Student: The target is a phosphotransferase from Couchioplanes caeruleus, possibly just one domain: MVALSSESVAAWSGIELVERLAGGARNEVVLARRGGRRVVVRRSARSLAALEWELDLLNHLASHGIGVPRLVATDDGRRHVDGVQVHEFVDGRRPRDRPDRQR

The starting binder is a nanobody, numbered sequentially rather than by an antibody scheme: QVQLQESGGGLVQAGGSLRLSCAASGNISSTAGMGWYRQAPGKEREFVAGITSDGRTYYADSVKGRFTISRDNAKNTVYLQMNSLKPEDTAVYYCAVELVDRWGGGGLKTYWGQGTQVTVSS

Predicted starting complex, target first:
Amino acid sequence: MVALSSESVAAWSGIELVERLAGGARNEVVLARRGGRRVVVRRSARSLAALEWELDLLNHLASHGIGVPRLVATDDGRRHVDGVQVHEFVDGRRPRDRPDRQR
Amino acid sequence: QVQLQESGGGLVQAGGSLRLSCAASGNISSTAGMGWYRQAPGKEREFVAGITSDGRTYYADSVKGRFTISRDNAKNTVYLQMNSLKPEDTAVYYCAVELVDRWGGGGLKTYWGQGTQVTVSS
């Protein structure tokens, strides 16, 4: 699988790749910016059916008021291109660390 | 905590049928997605079928027209009717429940069953 590059995200205007958050043969995650907002660019080797299932399930959950990362469609309205998808950045960490007494 | 109990696997001749069931228990959101994945020896786990809480269904191309997913929300149970089985369908089939990871930074958390073996002989 070819590494994510500016060409990989050409269908989304204004994407600037910032740093790789995760990567492997099957899954690649890159932090990026679009204008003044952070986004996450993801590519995986999952089948089209699995990708569509995940995206539709996330959409279903959002329609029920569940907080999920929102999909950023391409400029012409597609949900993904060549296994690449873009979501709004959601900080995956728990709320700001409470004072931790012991580990 | 979600617990999944699969049943219905077994040995069947090519062209035959099997019906898988998976009962989910524990703290399961009414909006949870349910589905089936499978894993053949030496291969990665692959998506087979999924169903939303309002009954929308999704299938891998390799099983469309032969497999039917359904769910009973009152019983928190998902089913997979497998018809016209082929040797290529031989795998361990895993039930999956997918819901929001309320302890992490969003996205989906997938809970897996222990798997049930389906073997299709020629």

Where do they meet?

Tutor: Nothing here is measured; every structure and outcome is a computed prediction. The site centers on a target helix carrying W53, D56, L57 and H60. The binder's CDR2 and framework F47 lie against it, CDR3 reaches target L58 and I66, and framework E44 forms a salt bridge with target R26. Below, edited residues are the binder's and their partners are the target's.

Student: Trial 1 is T31→I + T52→A + W103→D + L108→Q. T31 touches H64, T52 meets W53 and H60, W103 grazes R94, and L108 rests on L57 and L58. Is it an upgrade?

Tutor: No, a large predicted downgrade, with no reliable pose. A polar glutamine may suit those leucines poorly, but any of the edits could contribute.

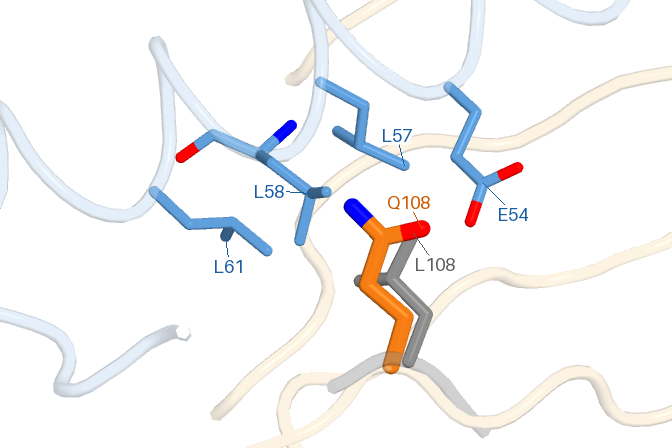
L108→Q overlaid on the earlier pose near target L57 and L58, with old side chain gray, new orange and target blue. In every panel, a dashed line is a polar contact in that particular model; the text follows the consensus of the predictions, so the two can differ.

Student: Trial 2 is T52→S + G104→A. T52 lies against W53 and H60, and G104 brushes G92. Is binding worse or better?

Tutor: Far worse, by prediction, and the binder has no clear placement. Losing threonine's methyl or glycine's flexibility might explain it.

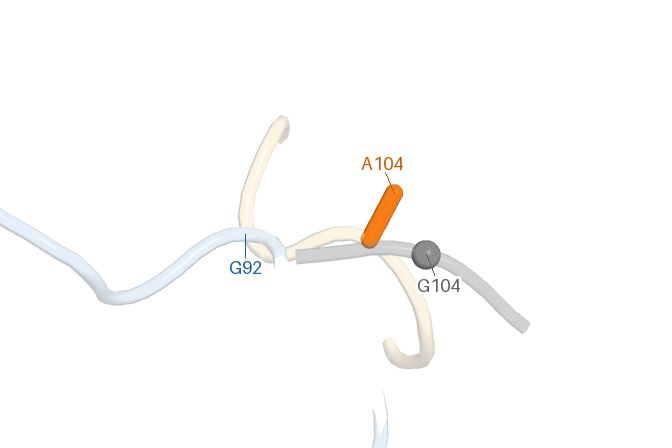
G104→A overlaid on the earlier pose near target G92.

Student: Trial 3 is G50→D + I51→V + Y58→F + W103→Y. G50 and I51 skim W53, W103 skims R94, and Y58 packs against W53 and hydrogen-bonds to D56. Does the interaction weaken?

Tutor: Yes, it is predicted to weaken greatly, leaving no trustworthy pose. Phenylalanine lacks the hydroxyl for D56, and aspartate brings charge beside W53; either could hurt.

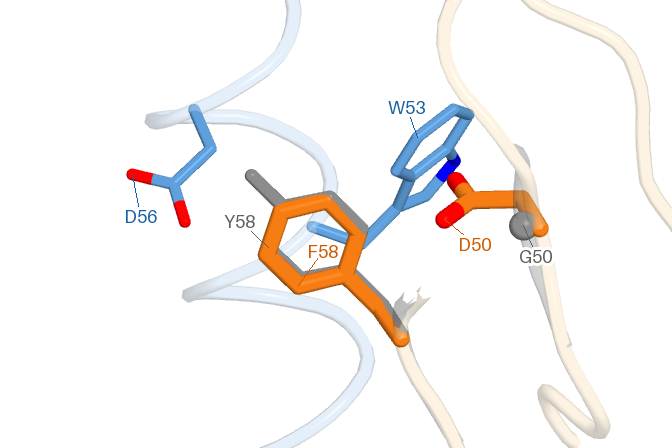
Y58→F and G50→D overlaid on the earlier pose near target W53 and D56.

Student: Trial 4 is I51→L + V100→T. I51 grazes W53, and V100 sits against I66. Should we expect worse binding?

Tutor: Yes, far worse, with the pose unresolved. Threonine's hydroxyl may be unwelcome beside nonpolar I66, though reshaping position 51 could matter too.

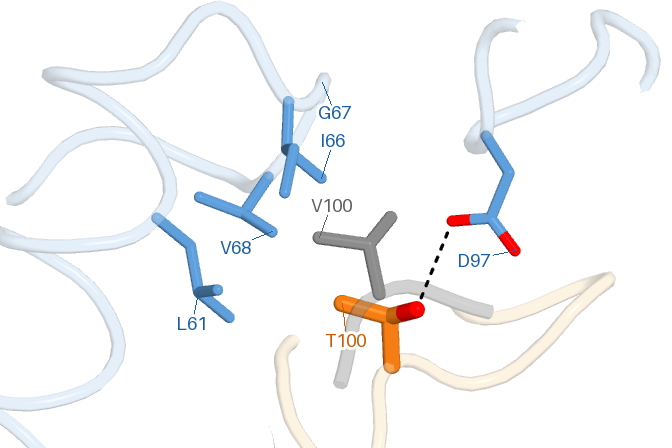
V100→T near target L61, I66 and V68.

Student: Trial 5 is R56→K + Y58→H. R56 has no lasting partner, while Y58 engages W53 and D56. Any benefit?

Tutor: Yes, a predicted benefit, making this the incumbent. H58 keeps the D56 hydrogen bond and packs against A49, E52 and W53, while K56 stays unengaged. The smaller ring may fit this pose better, though neither edit appears alone.

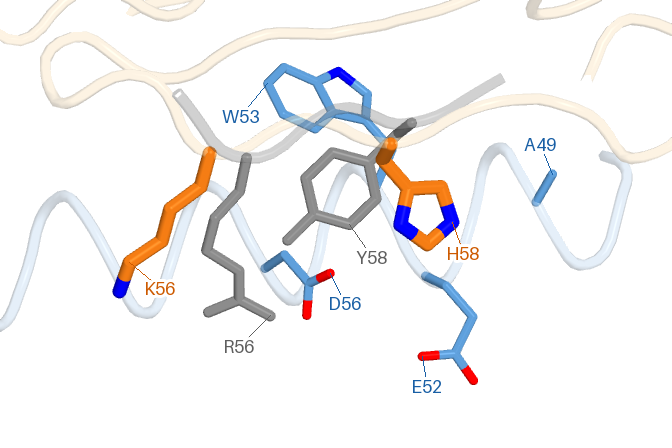
Y58→H and R56→K with target A49, E52, W53 and D56.

Student: Trial 6 is I51→P + Y59→M + R102→Q + L108→K. The first three lightly touch target W53, A49 and R98 respectively; L108 meets E54, L57 and L58. Is it an upgrade on the incumbent?

Tutor: No, a steep predicted downgrade, without a dependable pose. Proline may distort the binder's strand, and lysine puts charge against leucines.

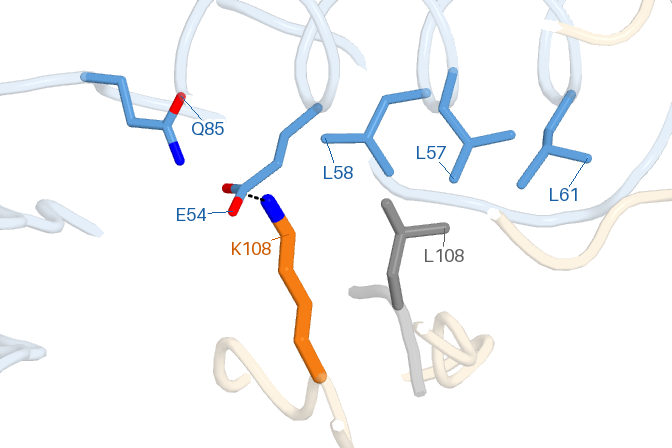
L108→K near target E54, L57 and L58.

Student: Trial 7 is T31→I + H58→Y. T31 contacts H64, and H58 meets A49, E52, W53 and D56. Worse or better?

Tutor: Much worse in the prediction. The binder shifts, I31 finds no stable partner, and Y58 touches W53 and D56 without hydrogen bonding. Hydrogen bonds to H60 and W53 also vanish. Tyrosine bonds to D56 in the starting design, so I suspect T31→I.

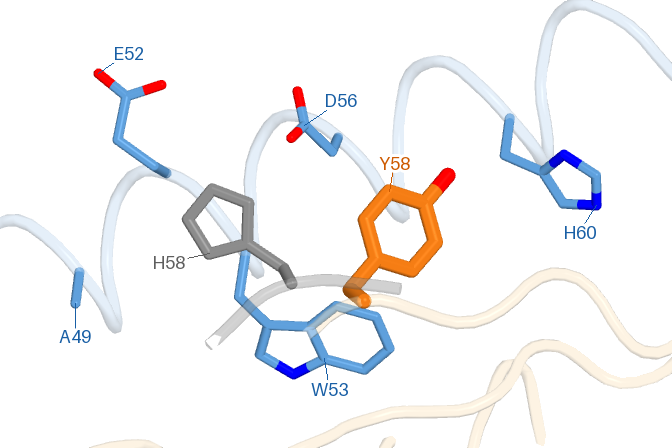
H58→Y near target W53, D56 and H60.

Student: Trial 8 is H58→Y + Y59→I + E98→Y + W103→Y. H58 hydrogen-bonds to D56 and E98 to W53; Y59 grazes A49, and W103 grazes G92 and R98. Does the interaction weaken?

Tutor: No, the modelled interaction is essentially unaffected, so the incumbent stays. In a shifted pose, Y58 and Y98 preserve those hydrogen bonds, and Y103 lies along G92 to P95. I59 has no partner and binder T31 leaves H64, so gains and losses may cancel.

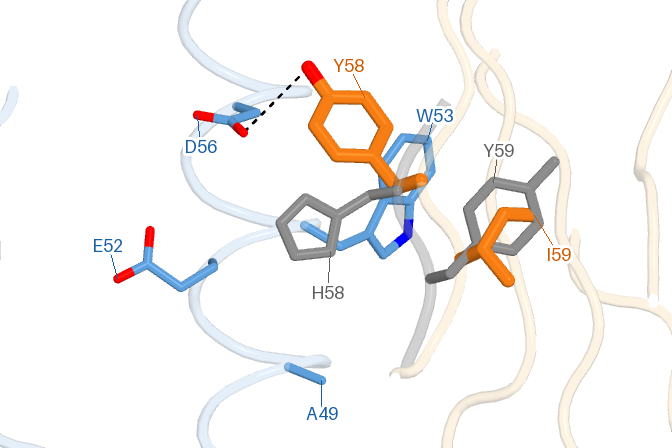
H58→Y and Y59→I with target A49, E52, W53 and D56.

Student: Trial 9 is S53→I + V100→P. S53 hydrogen-bonds to H60, and V100 touches I66. Should this variant bind worse?

Tutor: No, it is expected to bind about the same, and is not kept. I53 packs against H60, P100 spans L61, I66 and V68, and binder I51's backbone bonds to W53. These gains may offset the lost serine bond and binder T52's departure from W53 and H60.

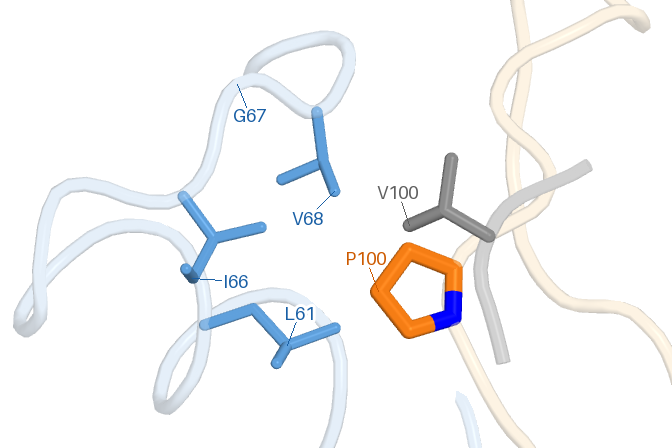
V100→P near target L61, I66 and V68.

Student: Trial 10 is G33→M + W103→E. G33 lies just beside W53 and L57, and W103 brushes G92 and R98. Any benefit?

Tutor: None. It is a large predicted liability, with no convincing pose. Methionine probably lacks room against the helix, although the new glutamate could share the blame.

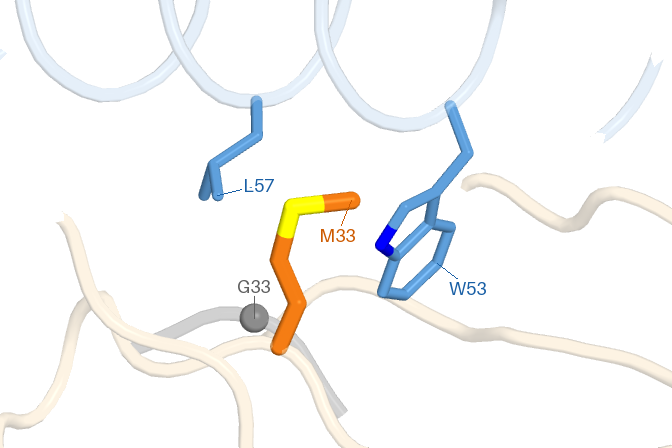
G33→M near target W53 and L57.

Student: Trial 11 is G105→P + L108→S. G105 skims P69, and L108 rests on E54, L57 and L58. Is it an upgrade?

Tutor: No, a predicted downgrade. The pose moves, and P105 reaches L21 and F89, its backbone bonding to R42. But S108 only grazes R46 and E54, and uncovering the leucines may cost more than proline gains.

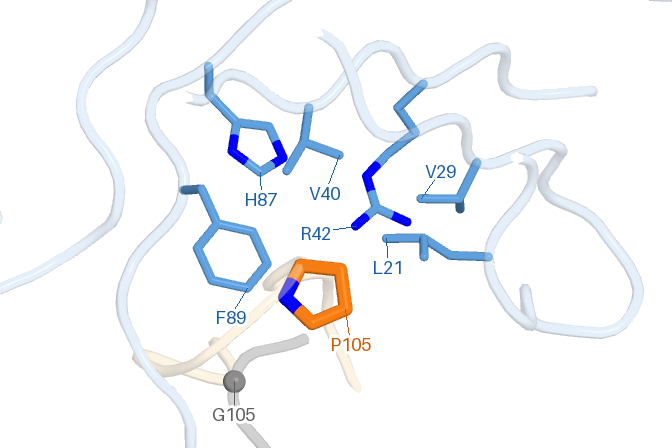
G105→P near target L21, R42 and F89, with the old binder overlaid on the new pose.

Student: Trial 12 is G50→A + L108→M. G50 grazes W53, and L108 covers E54, L57 and L58. Worse or better?

Tutor: Neither; predicted binding is about unchanged, and the incumbent remains. The binder shifts, with A50 against W53 and M108 against E54 and L57. Methionine plausibly preserves enough of leucine's nonpolar bulk.

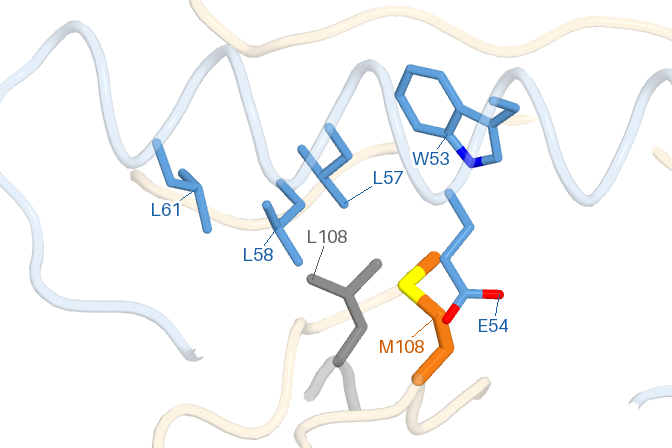
L108→M near target E54, L57 and L58.

Student: Trial 13 is S53→I + H58→Y + V100→P + G107→F. S53 bonds to H60, H58 bonds to D56, V100 meets I66, and G107 has no regular partner. Does the interaction weaken?

Tutor: No, it is predicted to tighten, and this becomes the incumbent. F107 settles against V40, R42, L58, P69 and H87. I53 meets H60, P100 meets L61 and I66, and Y58 holds the D56 bond. Since S53→I + V100→P is neutral in trial 9, the likeliest gain is phenylalanine filling a largely nonpolar pocket, though Y58 may help.

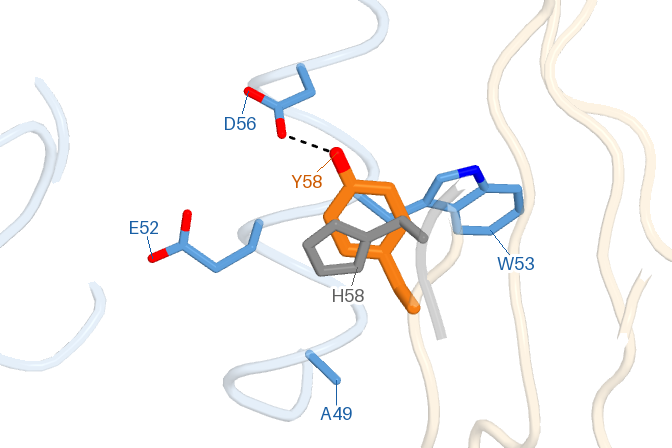
H58→Y near target E52, W53 and D56.

Student: Trial 14 is W103→S + G104→L. W103 now lies on target R98 and P99, and G104 brushes R93. Should this variant bind worse?

Tutor: No, it is expected to bind better, and takes over as incumbent. Neither new residue holds a contact, and binder R102 approaches the similarly charged R94. The contacts don't explain this gain.

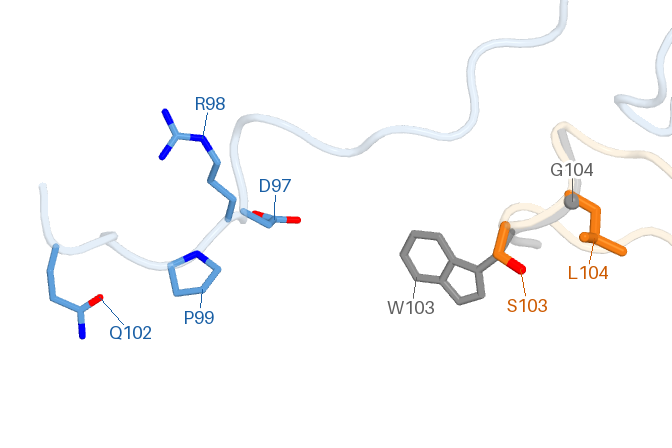
W103→S and G104→L with target D97, R98 and P99.

Student: Trial 15 is D54→G + L99→K. D54 touches H60, and L99 has no lasting partner. Any benefit?

Tutor: No predicted benefit and no harm, so the incumbent stands. Neither replacement engages the target, while binder A32 gains L57 and L61. D54's contact seems dispensable, or is compensated.

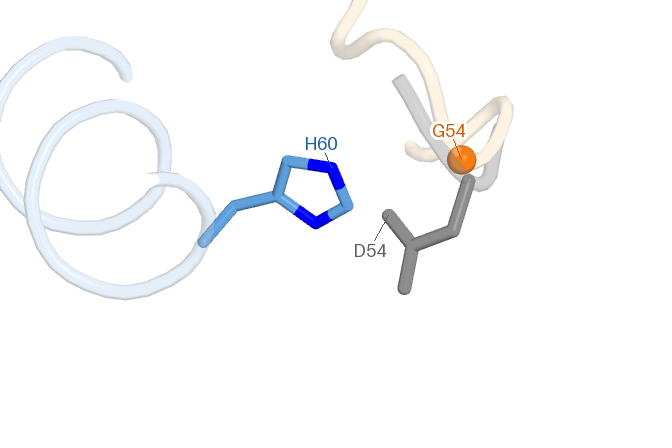
D54→G near target H60.

Student: Trial 16 is G33→A + I51→V. G33 skims W53 and L57, and I51's backbone bonds to W53. Is it an upgrade?

Tutor: No, a predicted downgrade. A33 presses against W53 and L57, V51 loses the backbone bond, and binder E98 leaves W53. Even a methyl may crowd this spot, though valine could also be responsible.

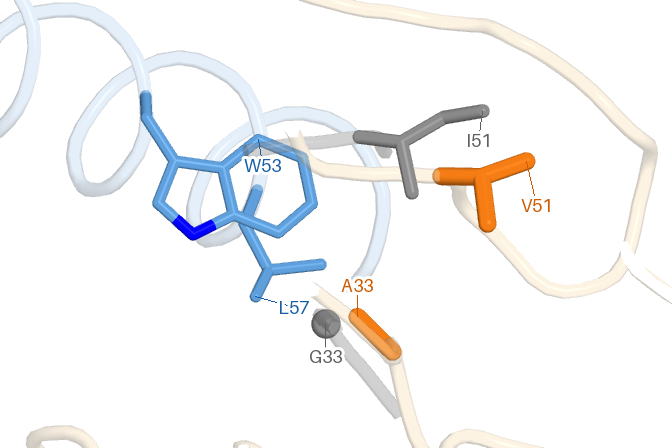
G33→A and I51→V with target W53 and L57.

Student: Trial 17 is G105→Y + L108→V. G105 grazes P69 and V90, and L108 sits on L57 and L58. Worse or better?

Tutor: Worse, as modelled. Y105 reaches L21 and F89, but V108 packs only against E54. Valine is nonpolar yet apparently too short to reach the leucines.

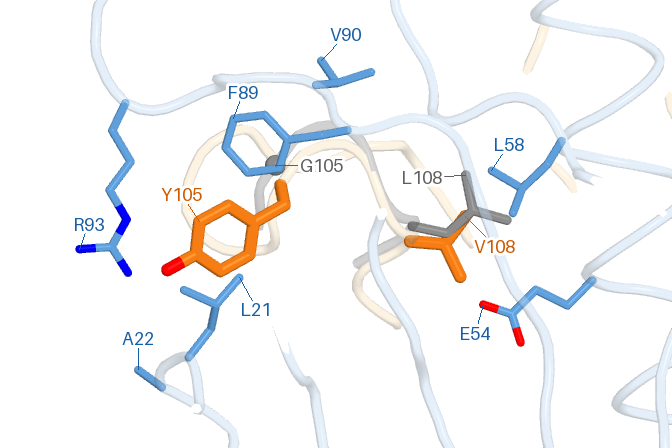
G105→Y and L108→V with target L21, E54, L58 and F89.

Student: Trial 18 is E98→Y + R102→P + G105→Y + F107→G. E98 forms a salt bridge with R46 and touches W53, R102 lies against R94, G105 skims P69 and V90, and F107 fills its pocket. Does the interaction weaken?

Tutor: Yes, the predicted weakening is large. Y98 meets W53 and L57 but loses the salt bridge, and Y105 meets L21 and F89. P102 merely brushes G92, as G107 does R42. Emptying the pocket is probably the main cost, although it isn't isolated.

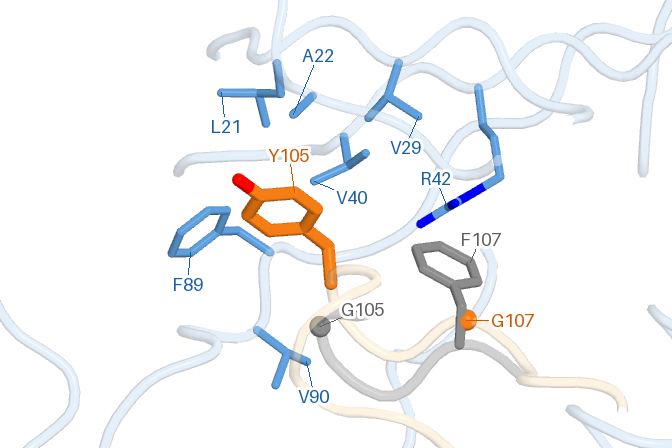
G105→Y and F107→G with target L21, V40, R42 and F89.

Student: Which design is best overall?

Tutor: Trial 14's, predicted to bind far better than the start, with a confidently modelled interface. It carries S53→I + R56→K + V100→P + W103→S + G104→L + G107→F, with tyrosine restored at 58.

Its sequence is: QVQLQESGGGLVQAGGSLRLSCAASGNISSTAGMGWYRQAPGKEREFVAGITIDGKTYYADSVKGRFTISRDNAKNTVYLQMNSLKPEDTAVYYCAVELPDRSLGGFLKTYWGQGTQVTVSS

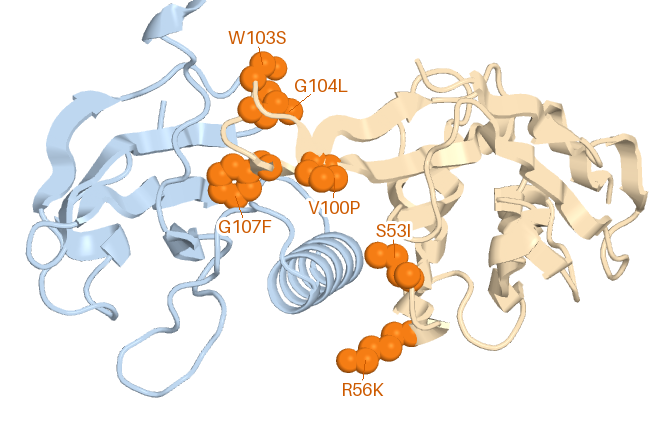
The final complex, with target pale blue, binder pale orange and side chains differing from the start as orange spheres.

Student: What does this target want from a binder?

Tutor: The predictions favor nonpolar cover along its helix: phenylalanine at binder 107 for the pocket by V40 and P69, leucine or methionine at 108 for L57, and proline or valine at 100 for the patch around L61 and I66. Target W53 is enclosed by binder F47, the I51 backbone, and a tyrosine or histidine at 58 that can hydrogen-bond to D56. At the edges, binder E44 and E98 pair with target R26 and R46.

They disfavor short or polar residues at 108, any side chain at 33, and replacing T31, I51 or T52, though all these edits come bundled with others. Extra contacts from position 105 bring no predicted gain in any combination tried.